The site on this Rieske (2Fe-2S) protein poses a problem of mixed chemistry. It consists largely of loops, in which charged side chains and polar backbone lie beside prolines and isoleucines, so a binder has to satisfy both kinds of surface at once.

Target sequence: MGQWIEACGTDEISEGAMRSITLEGKEILLARASDRFYAAENRCPHMGARLSEGALAGTVVTCPRHGSRFALTDGKVIEWAKLPPIISKVSKMIRRPRGLLTFPVKVENGRISVEI

The starting binder is an antibody Fv: VH: DVQLQESGPSLVKPSQTLSLTCSVTGDSSRLEYLSWIRKFPGNRLEYMGYVSLDGIALYNPSLKSRISITRDTSKNQYYLDLNSVTTEDTATYYCANSLLEYWGQGTLVTVSA VL: DIVLTQSPATLSVTPGNSVSLSCRASQSVSHYLHWYQQKSHESPRLLIKYTLIRESGIPSRFRGRGRGTRFRLSINSVETEDFGMYFCQQSYSDISTFGGGTKLEIK

In silico complex, binder last:
């Protein structure tokens, strides 16, 4: 069982917006889409770029470094980074696709909490 | 941040080899591979090719028989060689990082008799 | 090769008005479409990457949209420093290609 940690107020995240917040040493992505809140790890599974610096379209986040896309609803990979053939053959940048780790969210009295 | 700077001759005669150097300074973590791009008179951009940090290159098929992109790890320099040039190779030549976020200032190379 | 067709070739605008520039791909490039500005005697400057993401330091008046084969760059309330050439670039294929450019000029 994880621990519920208060993150911020609901008014601190506009519809369609994302932000990064550190909770108990974990860098967490918080997003608001369709008046619901989502939490996930903020570091892209591919190479650790900050997803909060990318883009959110609906519930899909795009990583700013290599363009990986993930669903915030369940963390599934929508599209894994497309790399040049040379990098894909010999680089440590070759990684098996991995979903985004997501965290439960609850809202009480206008405050957002995340179960870490 | 990474800084890129092109250097080489500004005038090359037809049938000769155009040779340019890209010097790289700063944070090389953003340089996953090094690209060469050129801009012709009339504002047309052409992606020429790239070389990985391991020295393996991929070239635009339109240039494949004439182009070589290499690197010298000891100098943190990257090289473009374009053989058998014609006046149609007159362009401004740029080097850039893998995502084309950082560009050199560009160097104009005129091919003229 | 994936051909990118930009339109219009030239766009005249009075500062303060908004514009939208078009880039159409001959086949899908997914979201691997990027936008550059180039002013006279300068290197290209990345504005928008992966269709939607503004590069650091780019004003919020620049916005990208699109998917697949049809993309647009919007500039709200054009400022005098915005005049120049705009190019789209796709990174979907092994060797990138660029559009032919749109010249944004003062009306």
């Amino acid at each position: 069982m994880g621990q519920w940690i208060e993150a911020c107020g609901t008014d601190e995240i506009s519809e369609g917006a994302m932000r990064s917040i550190t909770l108990e040493g974990k860098e967490i992505l918080l997003a608001r889409a369709s008046d619901r809140f989502y939490a996930a790890e903020n570091r892209c599974p591919h190479m650790g770029a900050r997803l909060s610096e990318g883009a959110l379209a609906g519930t899909v986040v795009t990583c700013p470094r290599h363009g990986s896309r993930f669903a915030l609803t369940d963390g599934k990979v929508i599209e894994w980074a497309k790399l040049p053939p040379i990098i894909s053959k010999v680089s440590k940048m070759i990684r098996r696709p991995r979903g985004l780790l997501t965290f439960p969210v609850k809202v009480e009295n206008g405050r957002i909490s995340v179960e870490i | 941040d990474v800084q890129l700077q092109e250097s080489g001759p500004s005038l090359v005669k037809p049938s000769q080899t155009l040779s340019l150097t890209c010097s790289v300074t700063g944070d090389s973590s953003r340089l996953e591979y090094l690209s060469w791009i050129r801009k012709f008179p009339g504002n047309r951009l052409e992606y020429m090719g790239y070389v990985s940090l391991d020295g393996i290159a991929l070239y635009n098929p339109s240039l494949k028989s004439r182009i070589s992109i290499t690197r010298d790890t000891s100098k943190n320099q990257y090289y473009l060689d374009l053989n058998s040039v014609t006046t149609e190779d007159t362009a401004t030549y740029y080097c850039a990082n893998s995502l084309l976020e950082y560009w050199g200032q560009g160097t104009l190379v005129t091919v003229s008799a | 090769d994936i051909v990118l067709t930009q339109s219009p070739a030239t766009l005249s605008v009075t500062p303060g008005n908004s514009v939208s520039l078009s880039c159409r791909a001959s086949q899908s490039v997914s979201h691997y479409l990027h936008w550059y500005q180039q002013k006279s005697h300068e290197s290209p400057r990345l504005l928008i990457k992966y269709t939607l993401i503004r590069e650091s330091g780019i004003p919020s008046r620049f916005r990208g949209r699109g998917r697949g084969t049809r993309f647009r760059l919007s500039i709200n309330s054009v400022e005098t420093e915005d005049f120049g050439m705009y190019f789209c670039q796709q990174s979907y294929s092994d060797i990138s290609t660029f559009g032919g450019g749109t010249k944004l000029e003062i009306k």

Binder residues are labelled heavy or light and numbered sequentially along each chain; all other residues belong to the target. Every structure and every effect on binding described here is computed, not measured.

## Step 1: Light 32

If light Tyr32 to His is introduced, the predicted verdict for binding is essentially no change. This CDR-L1 tyrosine lies against the target's Glu79 and Lys82, hydrogen bonding to the former and to the backbone of the latter. Histidine keeps only the Glu79 bond. Light Tyr92 also loses its bond to Lys82, while light Tyr50 gains one to the His66 backbone, which may compensate. The starting design remains the current lead.

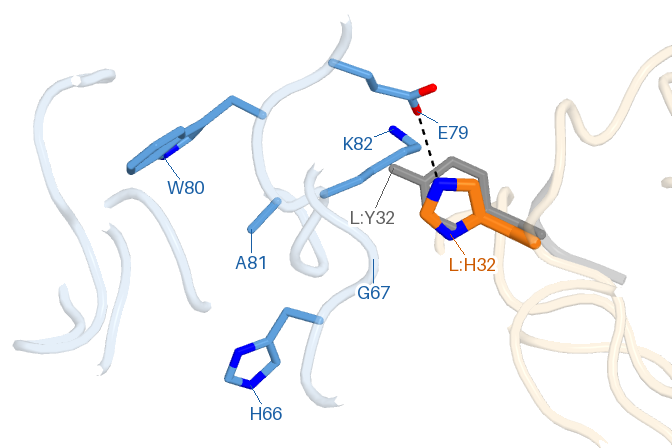
Light Tyr32 to His near the target's Glu79 and Lys82, with the old side chain gray, the new one orange and target residues blue. Dashes in these pictures mark polar contacts in a single prediction; a bond that most other predictions lack is treated as absent in the text.

## Step 2: Heavy 54 and 99, light 32 and 94

For heavy Asp54 to Gly, heavy Leu99 to Ile, light Tyr32 to Met and light Asp94 to Asn together, predicted binding is much lower. In the current lead, heavy Leu99 touches Arg65, light Asp94 touches Pro85, and heavy Asp54 has no regular partner. Methionine cannot supply the hydroxyl of light Tyr32, a possible cost beside Glu79. However, the variant cannot be placed reliably on the target, and no single mutation can be blamed.

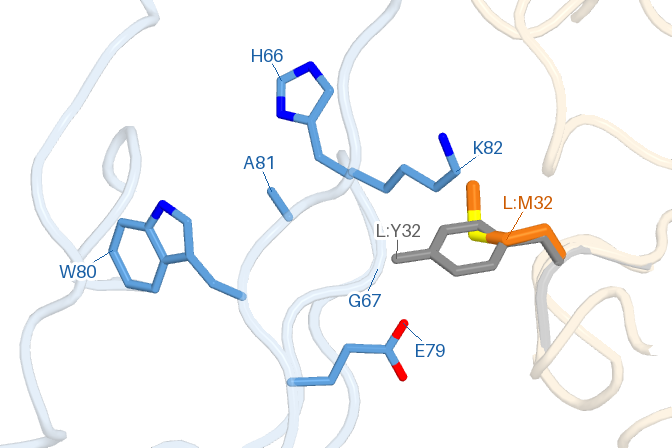
Light Tyr32 to Met, overlaid on the earlier pose near the target's Glu79 and Lys82.

## Step 3: Heavy 58, light 50

Given heavy Leu58 to Ile and light Tyr50 to Ala, the variant is expected to fall far short of the current lead in binding. Light Tyr50, in CDR-L2, covers the target loop from Pro64 to Gly67 and hydrogen bonds to the Arg65 backbone; heavy Leu58 rests against Pro85. No dependable complex emerges. Removing the ring seems the larger disturbance, though it is not tested alone.

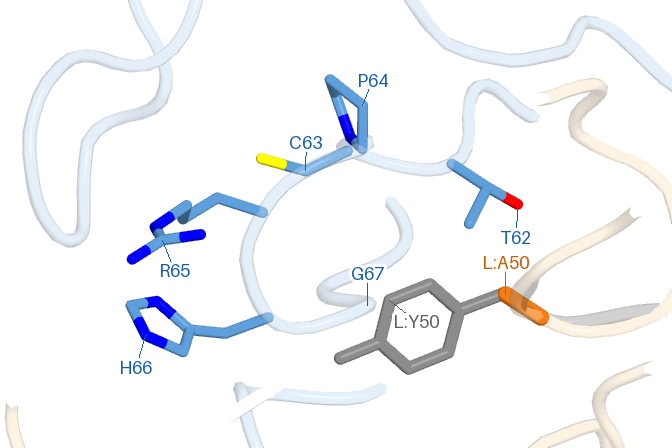
Light Tyr50 to Ala, overlaid on the earlier pose beside the target's Pro64 to Gly67.

## Step 4: Heavy 30, light 92

Under heavy Arg30 to Asp and light Tyr92 to Trp, the modelled interface becomes neither stronger nor weaker. In CDR-H1, a positive charge near the target's Arg65 gives way to a salt bridge with it. In CDR-L3, tryptophan keeps the tyrosine's contact and backbone hydrogen bond with Lys82. The better charge pairing brings no evident benefit, perhaps because water screens it, and neither mutation is kept.

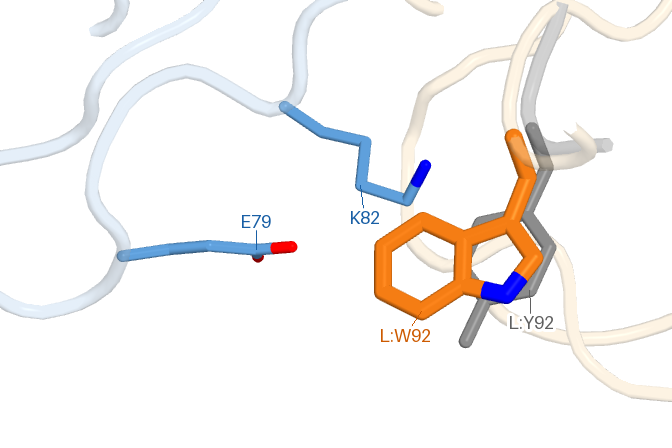
Light Tyr92 to Trp near the target's Glu79 and Lys82.

## Step 5: Heavy 33, light 50

If heavy Tyr33 to Trp and light Tyr50 to Glu are introduced, the predicted verdict is severe impairment. Heavy Tyr33 sits against the target's Pro84, where a larger ring might not fit. Glutamate at light 50 exchanges a broad aromatic face for a charge that is costly to bury. Either could be responsible, as the variant has no trustworthy pose to inspect.

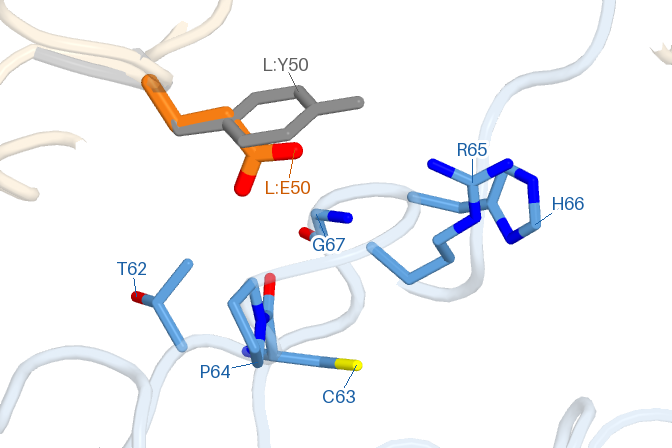
Light Tyr50 to Glu, overlaid on the earlier pose beside the target's Pro64 to Gly67.

## Step 6: Light 31, 49, 53 and 92

For light His31 to Gly, light Lys49 to Tyr, light Ile53 to Thr and light Tyr92 to Trp, computed binding is far lower. In the current lead, light His31 hydrogen bonds to Glu79 and the Gly67 backbone, and framework light Lys49 to the Pro64 backbone. Light Ile53 covers Gly54, Ala55, Thr62 and Pro64. The variant's placement is uncertain, but since light Trp92 is tolerated in step 4, suspicion falls on the other mutations.

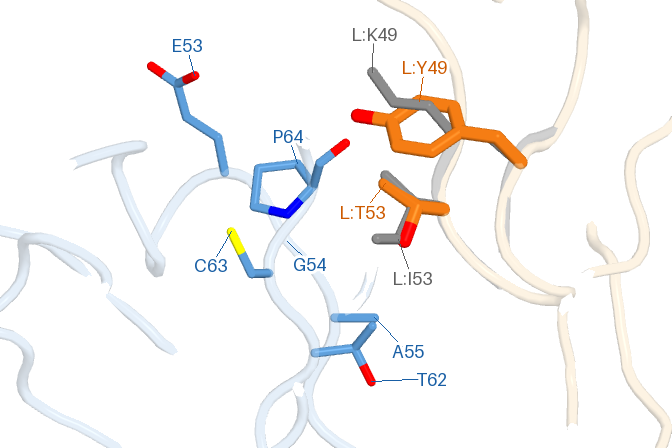
Light Ile53 to Thr and light Lys49 to Tyr, overlaid on the earlier pose near the target's Gly54, Ala55, Thr62 and Pro64.

## Step 7: Light 32

Given light Tyr32 to Arg, the variant is expected to surpass the current lead in binding. The hydrogen bond to Glu79 becomes a salt bridge. Arginine stays against Lys82 and trades the bond to its backbone for bonds to the backbones of His66 and Trp80. A long, positive hydrogen-bond donor appears to suit this cluster of oxygen atoms better than tyrosine or histidine does. This variant becomes the current lead.

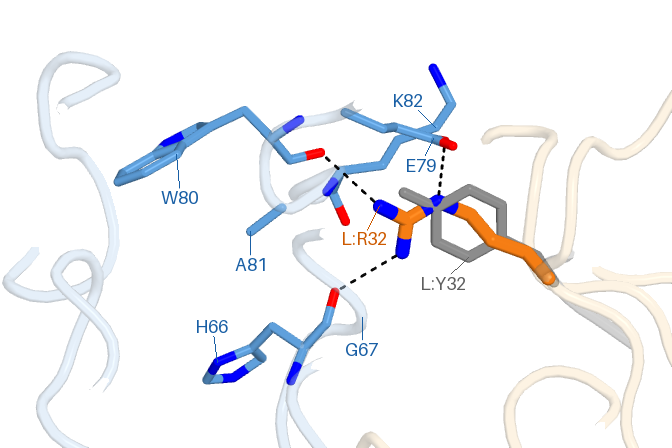
Light Tyr32 to Arg among the target's His66, Glu79, Trp80 and Lys82.

## Step 8: Light 50

Under light Tyr50 to Phe, the predicted interface is about as strong as before. Phenylalanine still covers Arg65, His66 and Gly67, but gives up the Pro64 contact and the hydrogen bond to the Arg65 backbone. The hydroxyl therefore looks dispensable when the ring is present. The current lead keeps its tyrosine.

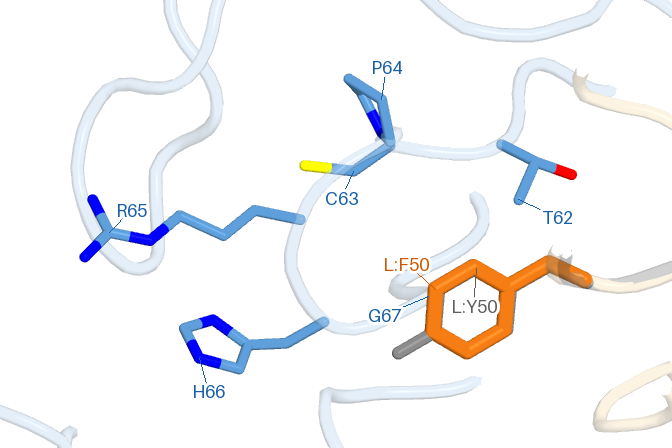
Light Tyr50 to Phe beside the target's Pro64 to Gly67.

## Step 9: Heavy 52, light 31

If heavy Ser52 to Asp and light His31 to Tyr are introduced, the predicted verdict is improvement. The CDR-H2 serine has no lasting contact, whereas aspartate meets Ile87 and hydrogen bonds to the Ser88 backbone. Nearby, heavy Tyr50 gains a bond to the Ile86 backbone, and heavy Ile56 settles against Ile86 and Ser88. Light Tyr31 keeps the histidine's contact with Arg69 but loses its bond to the Gly67 backbone. The new contacts point to CDR-H2, although the pair is not separated here. Both mutations enter the current lead.

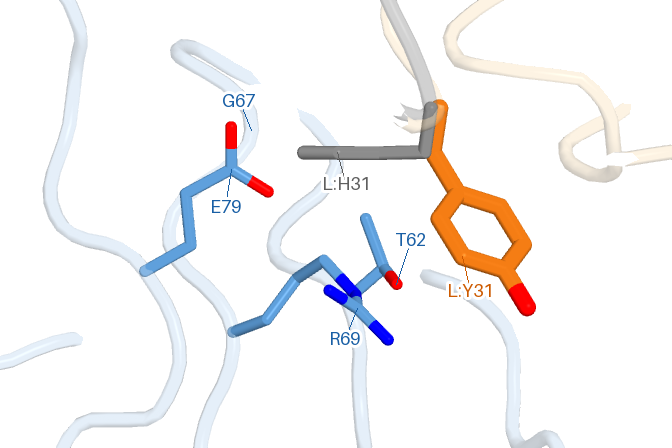
Light His31 to Tyr near the target's Gly67, Arg69 and Glu79.

## Step 10: Heavy 33, light 50

For heavy Tyr33 to Phe with light Tyr50 to Asp, predicted binding is sharply lower. Heavy Tyr33 now touches both Pro84 and Met93, and light Tyr50 reaches Thr62 as well as its usual loop. No convincing pose is found. Phenylalanine preserves the ring at heavy 33, so the short, charged aspartate at light 50 is the likelier cause, though the missing heavy-chain hydroxyl could matter too.

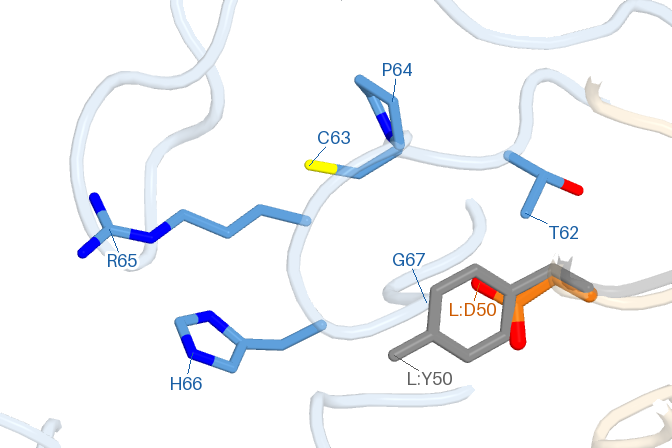
Light Tyr50 to Asp, overlaid on the earlier pose beside the target's Thr62 to Gly67.

## Step 11: Heavy 52

Given heavy Asp52 to Gly, the variant is expected to fall short of the current lead in binding. Glycine loses the contacts with Ile87 and the Ser88 backbone. Its neighbors also let go: heavy Tyr50 of the Ile86 backbone, heavy Asp54 of Ser88, and heavy Ile56 of Ile87. This isolated mutation suggests that the aspartate, which is retained, helps hold CDR-H2 against the target.

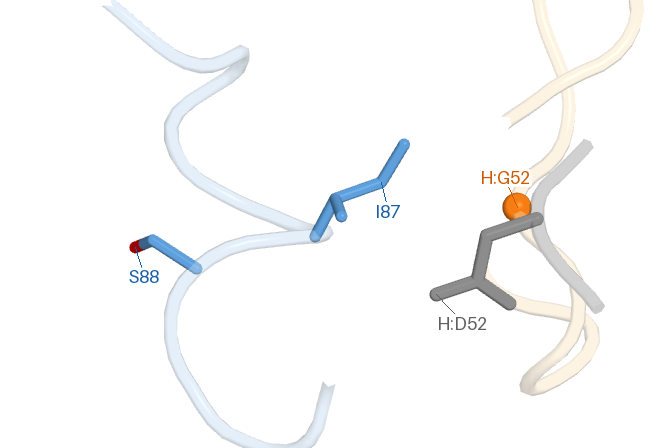
Heavy Asp52 to Gly near the target's Ile87 and Ser88.

## Step 12: Heavy 58, light 50

Under heavy Leu58 to Ser and light Tyr50 to Leu, the modelled interface becomes much weaker. Serine keeps the Ile86 contact but loses Pro85, and heavy Tyr50 and heavy Ile56 lose some of their hold nearby. Light Leu50 touches Thr62, Pro64 and Gly67 but no longer Arg65 or His66, which phenylalanine does reach. A flat ring may fit this loop better than a branched side chain, but both regions loosen, so the blame cannot be divided.

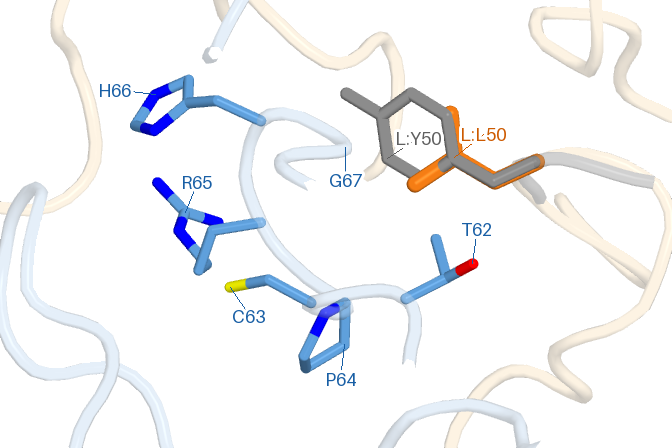
Light Tyr50 to Leu beside the target's Thr62 to Gly67.

## Step 13: Heavy 28

If heavy Ser28 to Leu is introduced, the predicted verdict is no appreciable change. Neither side chain at this CDR-H1 position engages the target consistently, so the added hydrophobic surface presumably has nothing to bury itself against. The current lead stands.

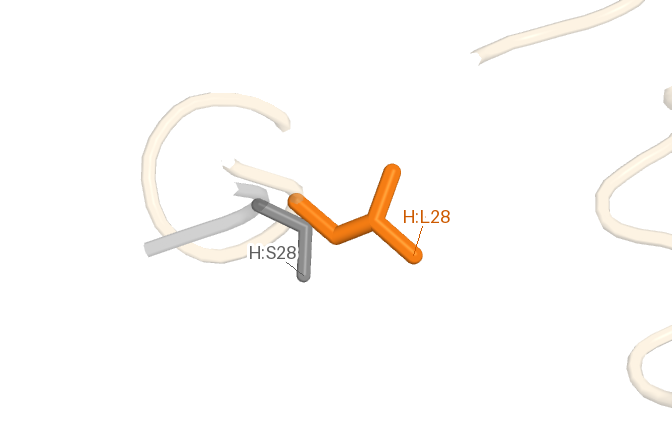
Heavy Ser28 to Leu, with no target residue near enough to draw.

## Step 14: Heavy 99

For heavy Leu99 to Ile, computed binding is steady. The CDR-H3 leucine leans on Arg65, while isoleucine only grazes Arg65 and His66. Close hydrophobic contact seems to contribute little here, which also makes this mutation an unlikely sole cause of the loss in step 2. It is not adopted.

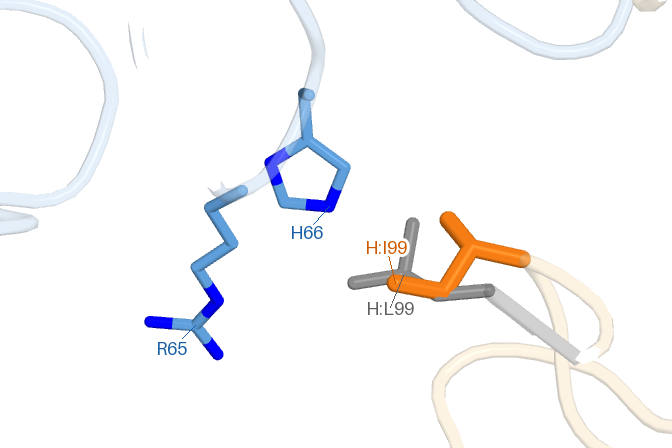
Heavy Leu99 to Ile near the target's Arg65 and His66.

## Step 15: Heavy 30

Given heavy Arg30 to Trp, the variant is expected to roughly equal the current lead in binding. Tryptophan removes the positive charge near Arg65 and merely brushes that residue. As step 4 also suggests, the apparent repulsion probably costs little. The current lead is unchanged.

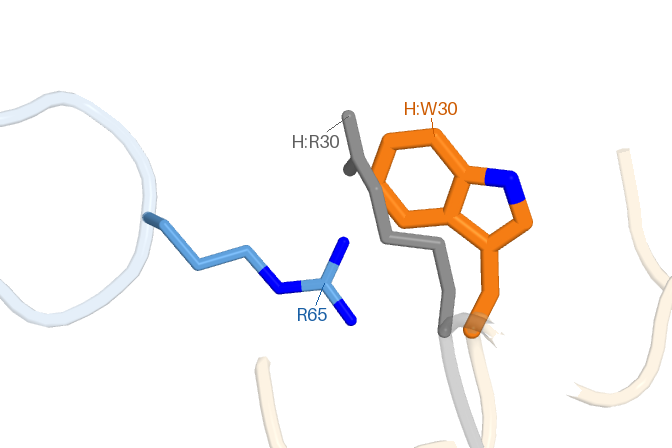
Heavy Arg30 to Trp near the target's Arg65.

## Step 16: Heavy 28, 30, 56 and 99

Under heavy Ser28 to Leu, heavy Arg30 to Asp, heavy Ile56 to Leu and heavy Leu99 to Arg, the predicted interface becomes stronger. Neither heavy Leu28 nor heavy Asp30 makes a persistent contact. Heavy Leu56 keeps Ile87 and Ser88 but loses Ile86, and heavy Arg99 lies against Arg65 despite their matching charges. Light Arg32 loses its Lys82 contact and a bond to the Gly67 backbone, and light Tyr92 loses its bond to Lys82. These contacts do not explain the gain. The whole set is carried into the current lead.

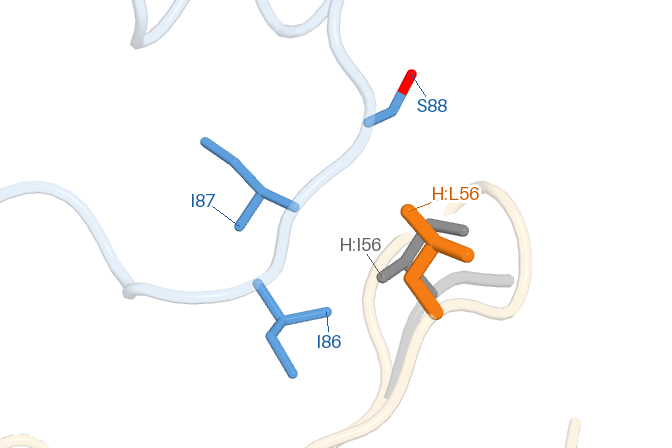
Heavy Ile56 to Leu beside the target's Ile86, Ile87 and Ser88.

## Step 17: Heavy 29 and 33, light 92 and 93

If heavy Ser29 to Glu, heavy Tyr33 to Leu, light Tyr92 to Trp and light Ser93 to Glu are introduced, the predicted verdict is marked impairment. Heavy Glu29 loses the serine's backbone bond to Arg65, and heavy Leu33 keeps Pro84 but not Met93. Contacts with His66, Ile86 and Ile87 also slip, from heavy Glu32, heavy Tyr50 and heavy Leu56 respectively.

Light Glu93 lacks even the serine's faint touch on Lys82. Light Trp92 and light Arg32 do engage that lysine, and bonds appear from light Arg32 to the Gly67 backbone and from heavy Arg99 to His66. The heavy-chain losses plausibly outweigh these gains, though no mutation is isolated. The variant is set aside.

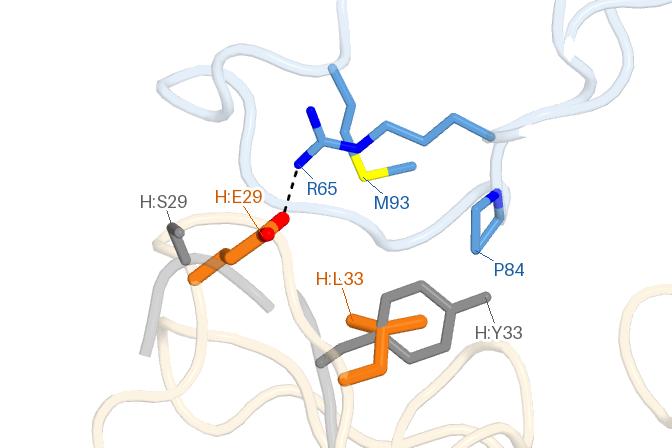
Heavy Tyr33 to Leu and heavy Ser29 to Glu near the target's Arg65, Pro84 and Met93.

## The resulting design

The best design is that of step 16, which has a confidently modelled interface and is predicted to bind far better than the start. It carries heavy Leu28, Asp30, Asp52, Leu56 and Arg99, with light Tyr31 and Arg32.

Its sequence: VH: DVQLQESGPSLVKPSQTLSLTCSVTGDLSDLEYLSWIRKFPGNRLEYMGYVDLDGLALYNPSLKSRISITRDTSKNQYYLDLNSVTTEDTATYYCANSRLEYWGQGTLVTVSA VL: DIVLTQSPATLSVTPGNSVSLSCRASQSVSYRLHWYQQKSHESPRLLIKYTLIRESGIPSRFRGRGRGTRFRLSINSVETEDFGMYFCQQSYSDISTFGGGTKLEIK

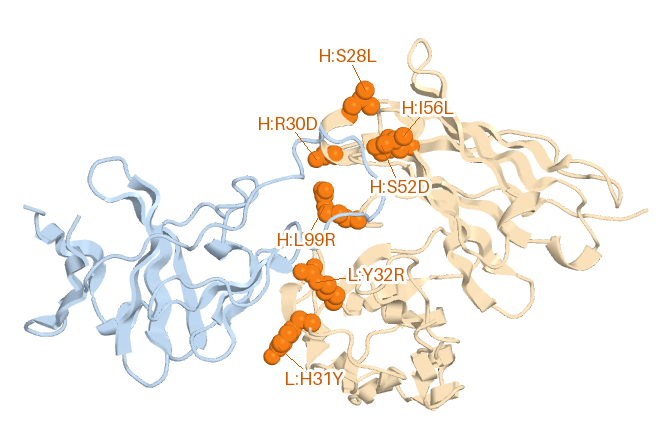
The final complex, with the target pale blue, the binder pale orange and side chains that differ from the start as orange spheres.

## What this target wants

The predictions favor a long, positive donor at light 32, where arginine pairs with Glu79 and the backbones of His66 and Trp80. They also favor aspartate at heavy 52, bonding to the Ser88 backbone, with heavy Leu56 and heavy Leu58 covering the stretch from Pro85 to Ser88. These mutations at light 32 and heavy 52 have the most direct support.

Light 50 appears to need an aromatic ring over Arg65, His66 and Gly67, and either tyrosine or phenylalanine serves. Heavy Tyr33, against Pro84 and Met93, and light Lys49 and light Ile53, around Pro64, are best preserved, although they are only ever changed alongside other positions. Heavy Glu32 forms a salt bridge with Arg65 in both the first and final models, but is untested.

The predictions argue against glycine at heavy 52 and, on evidence from combined mutations, against small, acidic or aliphatic residues at light 50. Heavy 28 and heavy 30 tolerate varied side chains, and removing the charge repulsion at heavy 30 is not by itself expected to strengthen binding.